# Antibody Fv designs against a Desulfobacteraceae antibiotic biosynthesis monooxygenase family protein

Target sequence: MPVKVVIKRKFKNPDIPKISQMLVQARTNAMHEQGYISSETLRGCENPNEIVVLSMWEEKKDWDNFKDCSTRRELEAVFAEMLEAPAEAVVYRMGMGAP

Starting Fv, with heavy (HC) and light (LC) chains each numbered sequentially: VH: QVQLQQSDAELVKPGASVKISCKASGYTFTKYDTHWAKQKPEQGLEWIGYIYPYNGDTKYNEKFKGKATLTADKSSSTAYMQLNSLTSEDSAVYFCKRSLPDHWGQGTTLTVSS VL: DIQMTQSPASLSVSVGETVTITCRASENIYDNLAWYQQKQGKSPQLLVYAASNLADGVPSRFSGSGSGTQYSLKINSLQSEDFGSYYCQHYSKSPRTFGGGTRLEIK

Modelled complex:
Amino acid sequence: MPVKVVIKRKFKNPDIPKISQMLVQARTNAMHEQGYISSETLRGCENPNEIVVLSMWEEKKDWDNFKDCSTRRELEAVFAEMLEAPAEAVVYRMGMGAP
Amino acid sequence: QVQLQQSDAELVKPGASVKISCKASGYTFTKYDTHWAKQKPEQGLEWIGYIYPYNGDTKYNEKFKGKATLTADKSSSTAYMQLNSLTSEDSAVYFCKRSLPDHWGQGTTLTVSS
Amino acid sequence: DIQMTQSPASLSVSVGETVTITCRASENIYDNLAWYQQKQGKSPQLLVYAASNLADGVPSRFSGSGSGTQYSLKINSLQSEDFGSYYCQHYSKSPRTFGGGTRLEIK
Repeated sequence: MPVKVVIKRKFKNPDIPKISQMLVQARTNAMHEQGYISSETLRGCENPNEIVVLSMWEEKKDWDNFKDCSTRRELEAVFAEMLEAPAEAVVYRMGMGAP
Repeated sequence: QVQLQQSDAELVKPGASVKISCKASGYTFTKYDTHWAKQKPEQGLEWIGYIYPYNGDTKYNEKFKGKATLTADKSSSTAYMQLNSLTSEDSAVYFCKRSLPDHWGQGTTLTVSS
Repeated sequence: DIQMTQSPASLSVSVGETVTITCRASENIYDNLAWYQQKQGKSPQLLVYAASNLADGVPSRFSGSGSGTQYSLKINSLQSEDFGSYYCQHYSKSPRTFGGGTRLEIK
């Protein structure tokens, strides 16, 4: 069943052009993975240094495969140096059905 | 300060095995992939593979499967590459490197001499 | 495997000139491309990652560009310390293939 992944990042001293390029790269990498459906990037109204990426995947396994791949780990490590705290990532099932 | 300190140069005979070490400091060893590369004199670089020390996952260039074995010791923050059945074609400088943000070891020269 | 064709193989230029080095990938690598500089007898050093992002501490005279299968490293106003070898590498999938290298010699 499809899942939605919510990744929240709070950047400590944002270089907006660099962050934008890295987020585009992250989306490009995800778009070509098995089970990718869509994503959107949200920027905090009250704290513009807070950026949320919502992505949707056909199955949790598809996200787990991408989450753990070396290409993603590499880009996430670059993000990590720019963050106030570790990124928050939560996975949700779509709908209210039984597990 | 991120550092990757590799073991000393090796001179070995054909058919032997060697284990090159890569000691990490200045960062959390288990959070980054450790990659290995080969460079023969006056030639380009070849990617050998990586190890993810968190869980021991490895990926190898098919060319080096059976030749190279990558391991990591989390307690000593040290990655290892073992090279087996050495021939003169294995004479090269071998580098370890951390995944991005990038840092390279100083290189380990391997000479396989008959 | 993704082949990386790097050109030129060598280049002689004068200090102050502008140099462009190119890499062509055999298939789309989605900007998962790094450029390295290696001086004689030293380890490679990262210049650019993600095709266009300058690594920390790299002078602004270096820039990367390109997309898809075609990528370039540009060095504006070449300095004497810029001579050495340059390599591209993709990291789109395994194996992470390097280009053949470009030896940059100061004329």

All structures and effects on binding were computed rather than measured.

## CDR-H3 and the surrounding loops

HC Leu100Arg gave weaker predicted binding than the baseline, the starting Fv. In CDR-H3, Leu100 had packed against target Glu74 and hydrogen-bonded to it through the backbone. Arginine kept the packing but lost the bond, and formed no salt bridge despite its charge. Nearby contacts with target Ala77 and Val78 also disappeared, and the change was dropped.

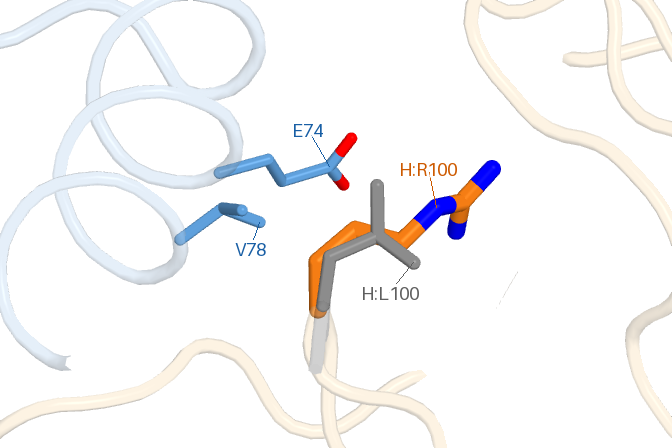
HC Leu100Arg near target Glu74 and Val78, with the old side chain gray, the new one orange and target residues blue. Only one of the repeated predictions is pictured each time, with dashes for its possible hydrogen bonds; the text goes by what most predictions agree on, which may be fewer bonds.

The design with HC Asp33Phe and LC Arg96His was predicted to underperform the baseline by a wide margin. Asp33 in CDR-H1 had formed a salt bridge with target Arg73, while Arg96 in CDR-L3 had formed one with target Glu74 and hydrogen-bonded to Ser70. No reliable pose emerged, plausibly because both charge pairs were removed. Neither change was kept.

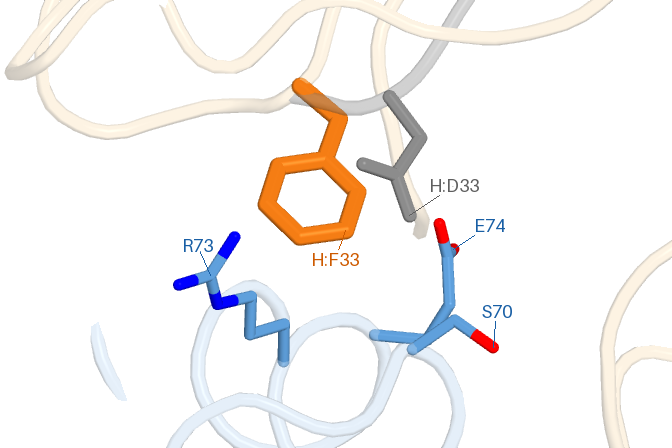
HC Asp33Phe with target Ser70, Arg73 and Glu74.

HC Leu100Tyr together with LC Tyr30Phe made predicted binding essentially no different. Tyrosine traded the Glu74 contacts for packing on target Ala77, Val78 and Glu81 and a hydrogen bond to Glu81, while HC Tyr32 and Pro101 lost contacts there. In CDR-L1, phenylalanine preserved the backbone bond to target Gln25 and the packing on Thr28 and His32, suggesting that the hydroxyl was dispensable. The baseline stayed.

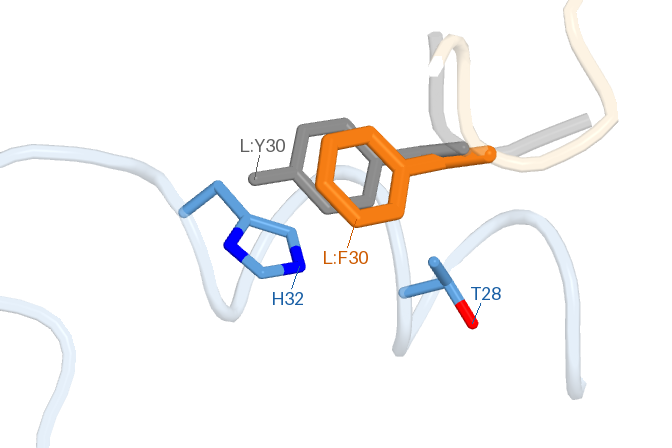
LC Tyr30Phe with target Thr28 and His32.

Against the baseline, HC Asp33Phe with LC Asp31Gly was predicted to be far weaker and was discarded. LC Asp31 in CDR-L1 had only grazed target Gln25, whereas HC Asp33 had paired with target Arg73. Again the complex could not be modelled confidently. Asp33Phe, common to both such designs, was the likelier cause, although it was never tested alone.

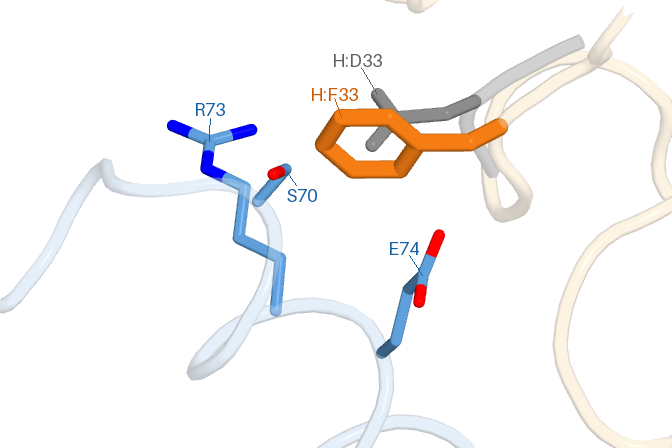
HC Asp33Phe beside target Ser70, Arg73 and Glu74.

The binder with HC Lys97Val fell short of the baseline in predicted binding. At the base of CDR-H3, lysine had made marginal contact with target Glu74, and valine made no consistent target contact. HC Leu100 lost its backbone bond to Glu74, although HC His35 and Asp33 gained hydrogen bonds to target Glu74 and Ser70, respectively. Lysine, which may have supported the loop or offset nearby negative charge, was retained.

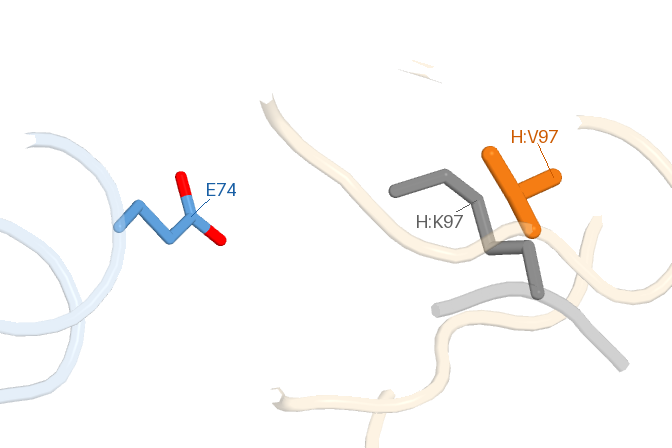
HC Lys97Val with target Glu74.

HC Pro101Leu combined with LC Asp31Asn made predicted binding stronger. In CDR-H3, leucine covered the same target residues as proline (Ala77, Val78 and Glu81), and asparagine, like aspartate, only brushed target Gln25. HC Tyr32 and His35 gained hydrogen bonds to target Glu81 and Glu74, respectively. LC Asp56 no longer lay near the like-charged Glu81, though HC Asp33 now approached Glu74. Leucine may have let the loop settle better, but the two contributions could not be separated. Both changes entered the baseline.

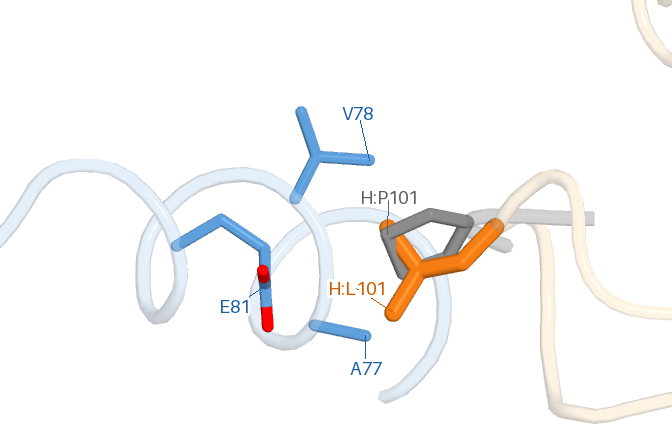
HC Pro101Leu with target Ala77, Val78 and Glu81.

## CDR-L1 and the heavy-chain loops

LC Tyr30Gln was predicted to be weaker than the new baseline and was not kept. Glutamine retained the backbone bond to target Gln25 and the packing on Thr28 and His32, so the contacts alone did not explain the decline. A flat aromatic ring may fit this surface better than a flexible amide.

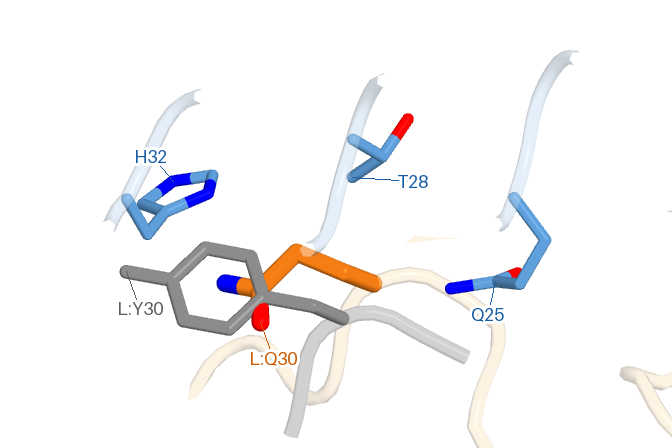
LC Tyr30Gln with target Gln25, Thr28 and His32.

The design with HC Arg98Lys was predicted to underperform the baseline. This CDR-H3 arginine had formed a salt bridge with target Glu81, which the shorter lysine scarcely reached. The HC Tyr32 bond to Glu81 vanished, HC Asp102 came near that same negative charge, and contacts with target Ala77 and Thr71 were lost. Arginine appeared to organize several interactions beyond its own, and it stayed.

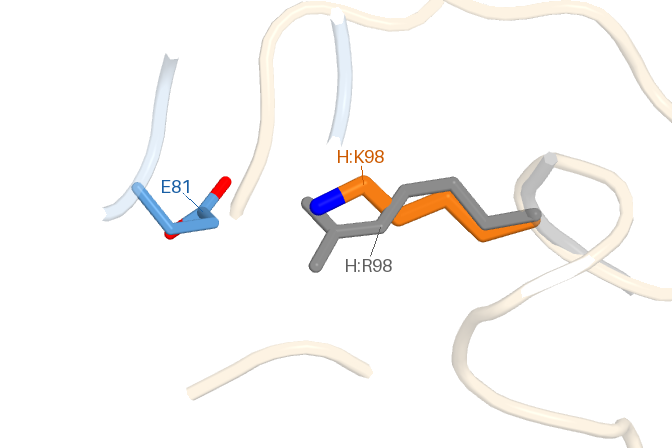
HC Arg98Lys with target Glu81.

LC Asn32Tyr made predicted binding much weaker. The CDR-L1 asparagine had hydrogen-bonded to both Gln25 and Asn29 of the target, and tyrosine yielded no dependable pose. The bulky ring probably could not fit where a compact amide had served two polar partners. The change was rejected.

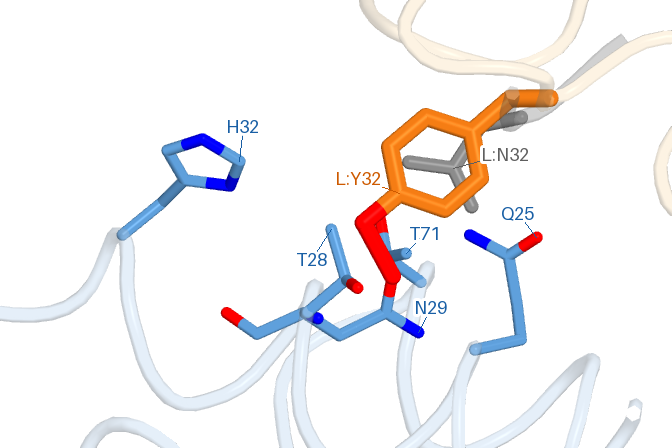
LC Asn32Tyr with target Gln25, Thr28, Asn29, His32 and Thr71.

Relative to the baseline, HC Ser99Asp was predicted to be far weaker. Serine in CDR-H3 had lightly touched target Glu74 and Ala77, and the aspartate design could not be placed with confidence. A carboxylate so close to Glu74 would probably be repelled and have little room. Serine remained.

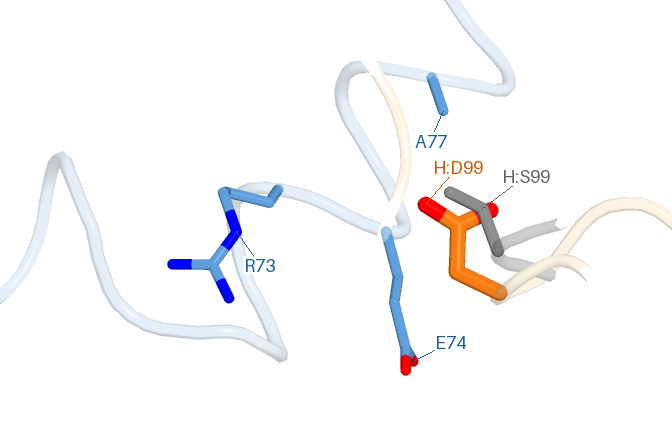
HC Ser99Asp with target Arg73, Glu74 and Ala77.

The binder with HC Leu100Thr trailed the baseline in predicted binding and was set aside. Threonine still packed on target Glu74 and hydrogen-bonded to it, but leucine's backbone bond was gone. HC Ser99 gained packing on Glu74 while LC Arg96 lost it, suggesting that the smaller, branched side chain subtly rearranged the site.

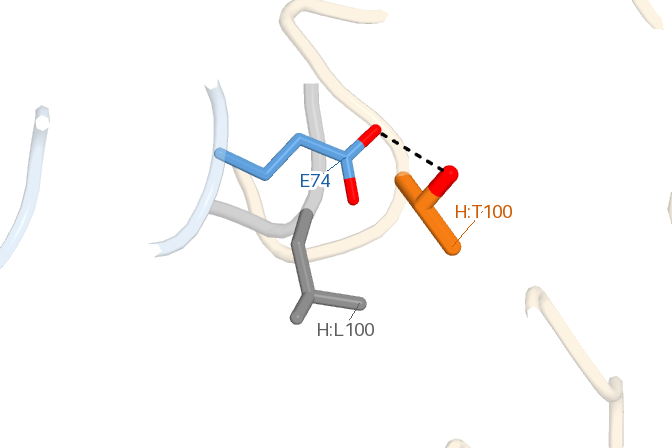
HC Leu100Thr with target Glu74, the old binder overlaid on the new pose.

HC Lys31Tyr paired with LC Asn32Tyr weakened predicted binding sharply. Lys31 in CDR-H1 had barely reached target Pro86, whereas Asn32 had bonded to target Gln25 and Asn29. No credible pose resulted. Asn32Tyr had done as much alone, so the effect of Lys31Tyr remained unknown, and neither was adopted.

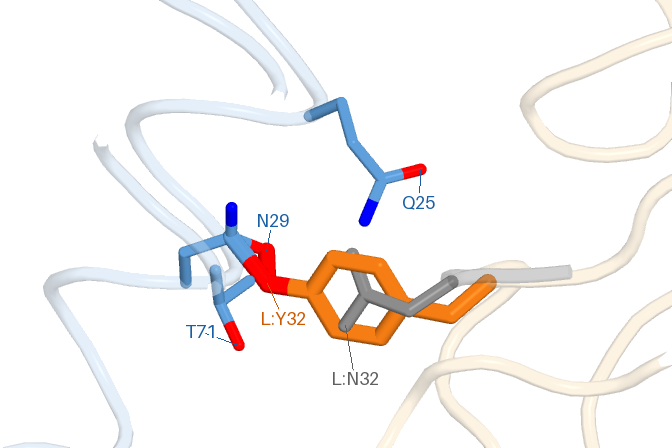
LC Asn32Tyr with target Gln25, Asn29 and Thr71.

LC Tyr30Ser came out weaker than the baseline in the predictions. Serine kept the backbone bond to target Gln25 but lost the packing on Thr28 and His32. With the phenylalanine and glutamine results, this pointed to a preference for an aromatic ring, and tyrosine stayed.

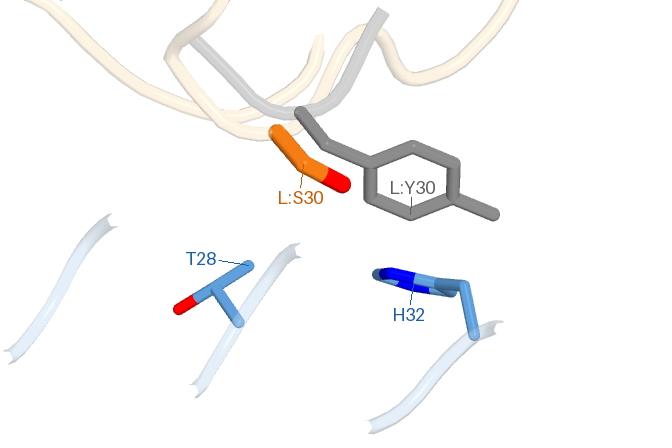
LC Tyr30Ser with target Thr28 and His32.

The design with HC Leu100Phe was predicted to underperform the baseline greatly and was dropped. Phenylalanine packed on target Glu74 and additionally Val78, but lacked the backbone bond to Glu74. The earlier tyrosine had also lacked it without a net penalty, though with a compensating Glu81 bond, a second change and a different baseline. The contacts did not fully account for so large a loss.

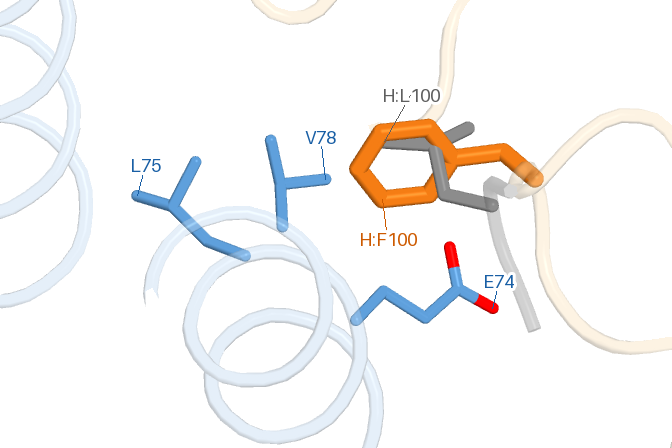
HC Leu100Phe with target Glu74, Leu75 and Val78.

## CDR-L2

LC Asn53Ile made predicted binding stronger. Asparagine had only skimmed target Gln21 and Met22, while isoleucine packed against both and against Lys18. A hydrophobic side chain likely suited the methionine and the aliphatic portions of the lysine and glutamine along this helix. The change joined the baseline.

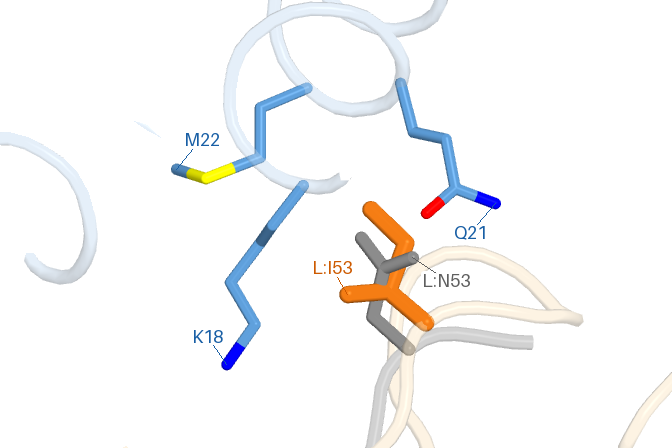
LC Asn53Ile with target Lys18, Gln21 and Met22.

Compared with that baseline, LC Asp56Lys was predicted to be about equivalent. Aspartate had formed a salt bridge with target Lys18, which the new lysine hardly touched, and the bridge from HC Arg98 to target Glu81 also disappeared. The contacts did not explain why these losses cost so little. Aspartate was retained.

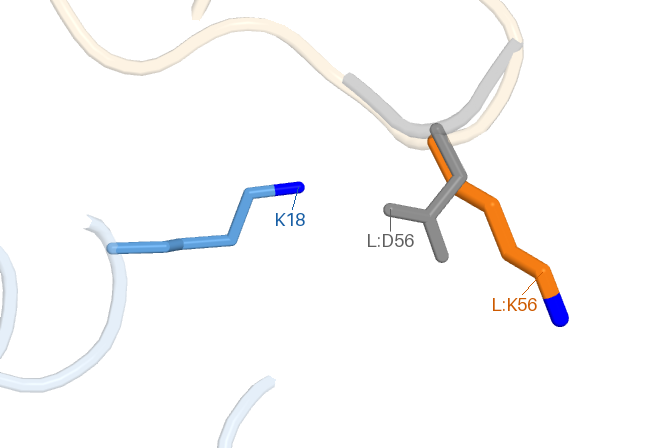
LC Asp56Lys with target Lys18.

The binder with LC Ser52Thr roughly matched the baseline in predicted binding. Threonine turned serine's glancing contact with target Gln21 into a hydrogen bond, which may have offered little over bonding to water. The change was not carried forward.

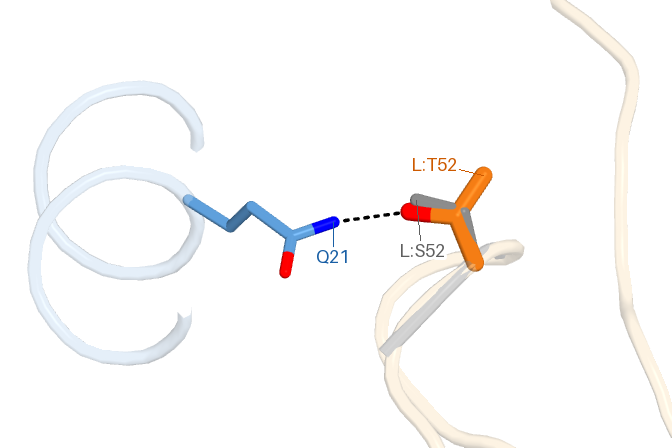
LC Ser52Thr with target Gln21.

## The interface as a whole

The best design carried HC Pro101Leu, LC Asp31Asn and LC Asn53Ile. It had a confidently modelled interface and was predicted to bind far better than the starting Fv.

Final sequence: VH: QVQLQQSDAELVKPGASVKISCKASGYTFTKYDTHWAKQKPEQGLEWIGYIYPYNGDTKYNEKFKGKATLTADKSSSTAYMQLNSLTSEDSAVYFCKRSLLDHWGQGTTLTVSS VL: DIQMTQSPASLSVSVGETVTITCRASENIYNNLAWYQQKQGKSPQLLVYAASILADGVPSRFSGSGSGTQYSLKINSLQSEDFGSYYCQHYSKSPRTFGGGTRLEIK

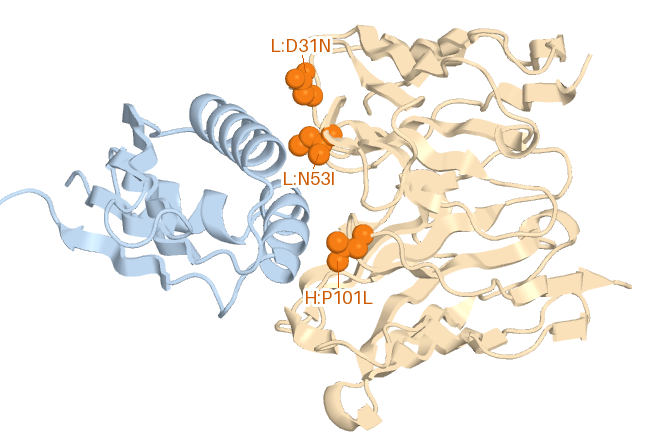
The final complex, with the target pale blue, the binder pale orange and side chains differing from the start as orange spheres.

The predictions favored a polar core on the target's helical face. HC Asp33 paired with target Arg73, LC Arg96 with Glu74 and HC Arg98 with Glu81, while the small amide of LC Asn32 bonded to target Gln25 and Asn29. Nonpolar packing surrounded this core: leucines at HC 100 and 101 along target Glu74 to Glu81, an aromatic ring at LC 30 by target His32, and isoleucine at LC 53 over target Lys18, Gln21 and Met22. LC 52 and 56 tolerated the changes tested.

The predictions disfavored an acid at HC 99, a bulky ring at LC 32, nonaromatic polar residues at LC 30, and arginine, threonine or phenylalanine at HC 100. They also argued against replacing HC Lys97 or Arg98 and, on evidence from paired changes only, HC Asp33 or LC Arg96.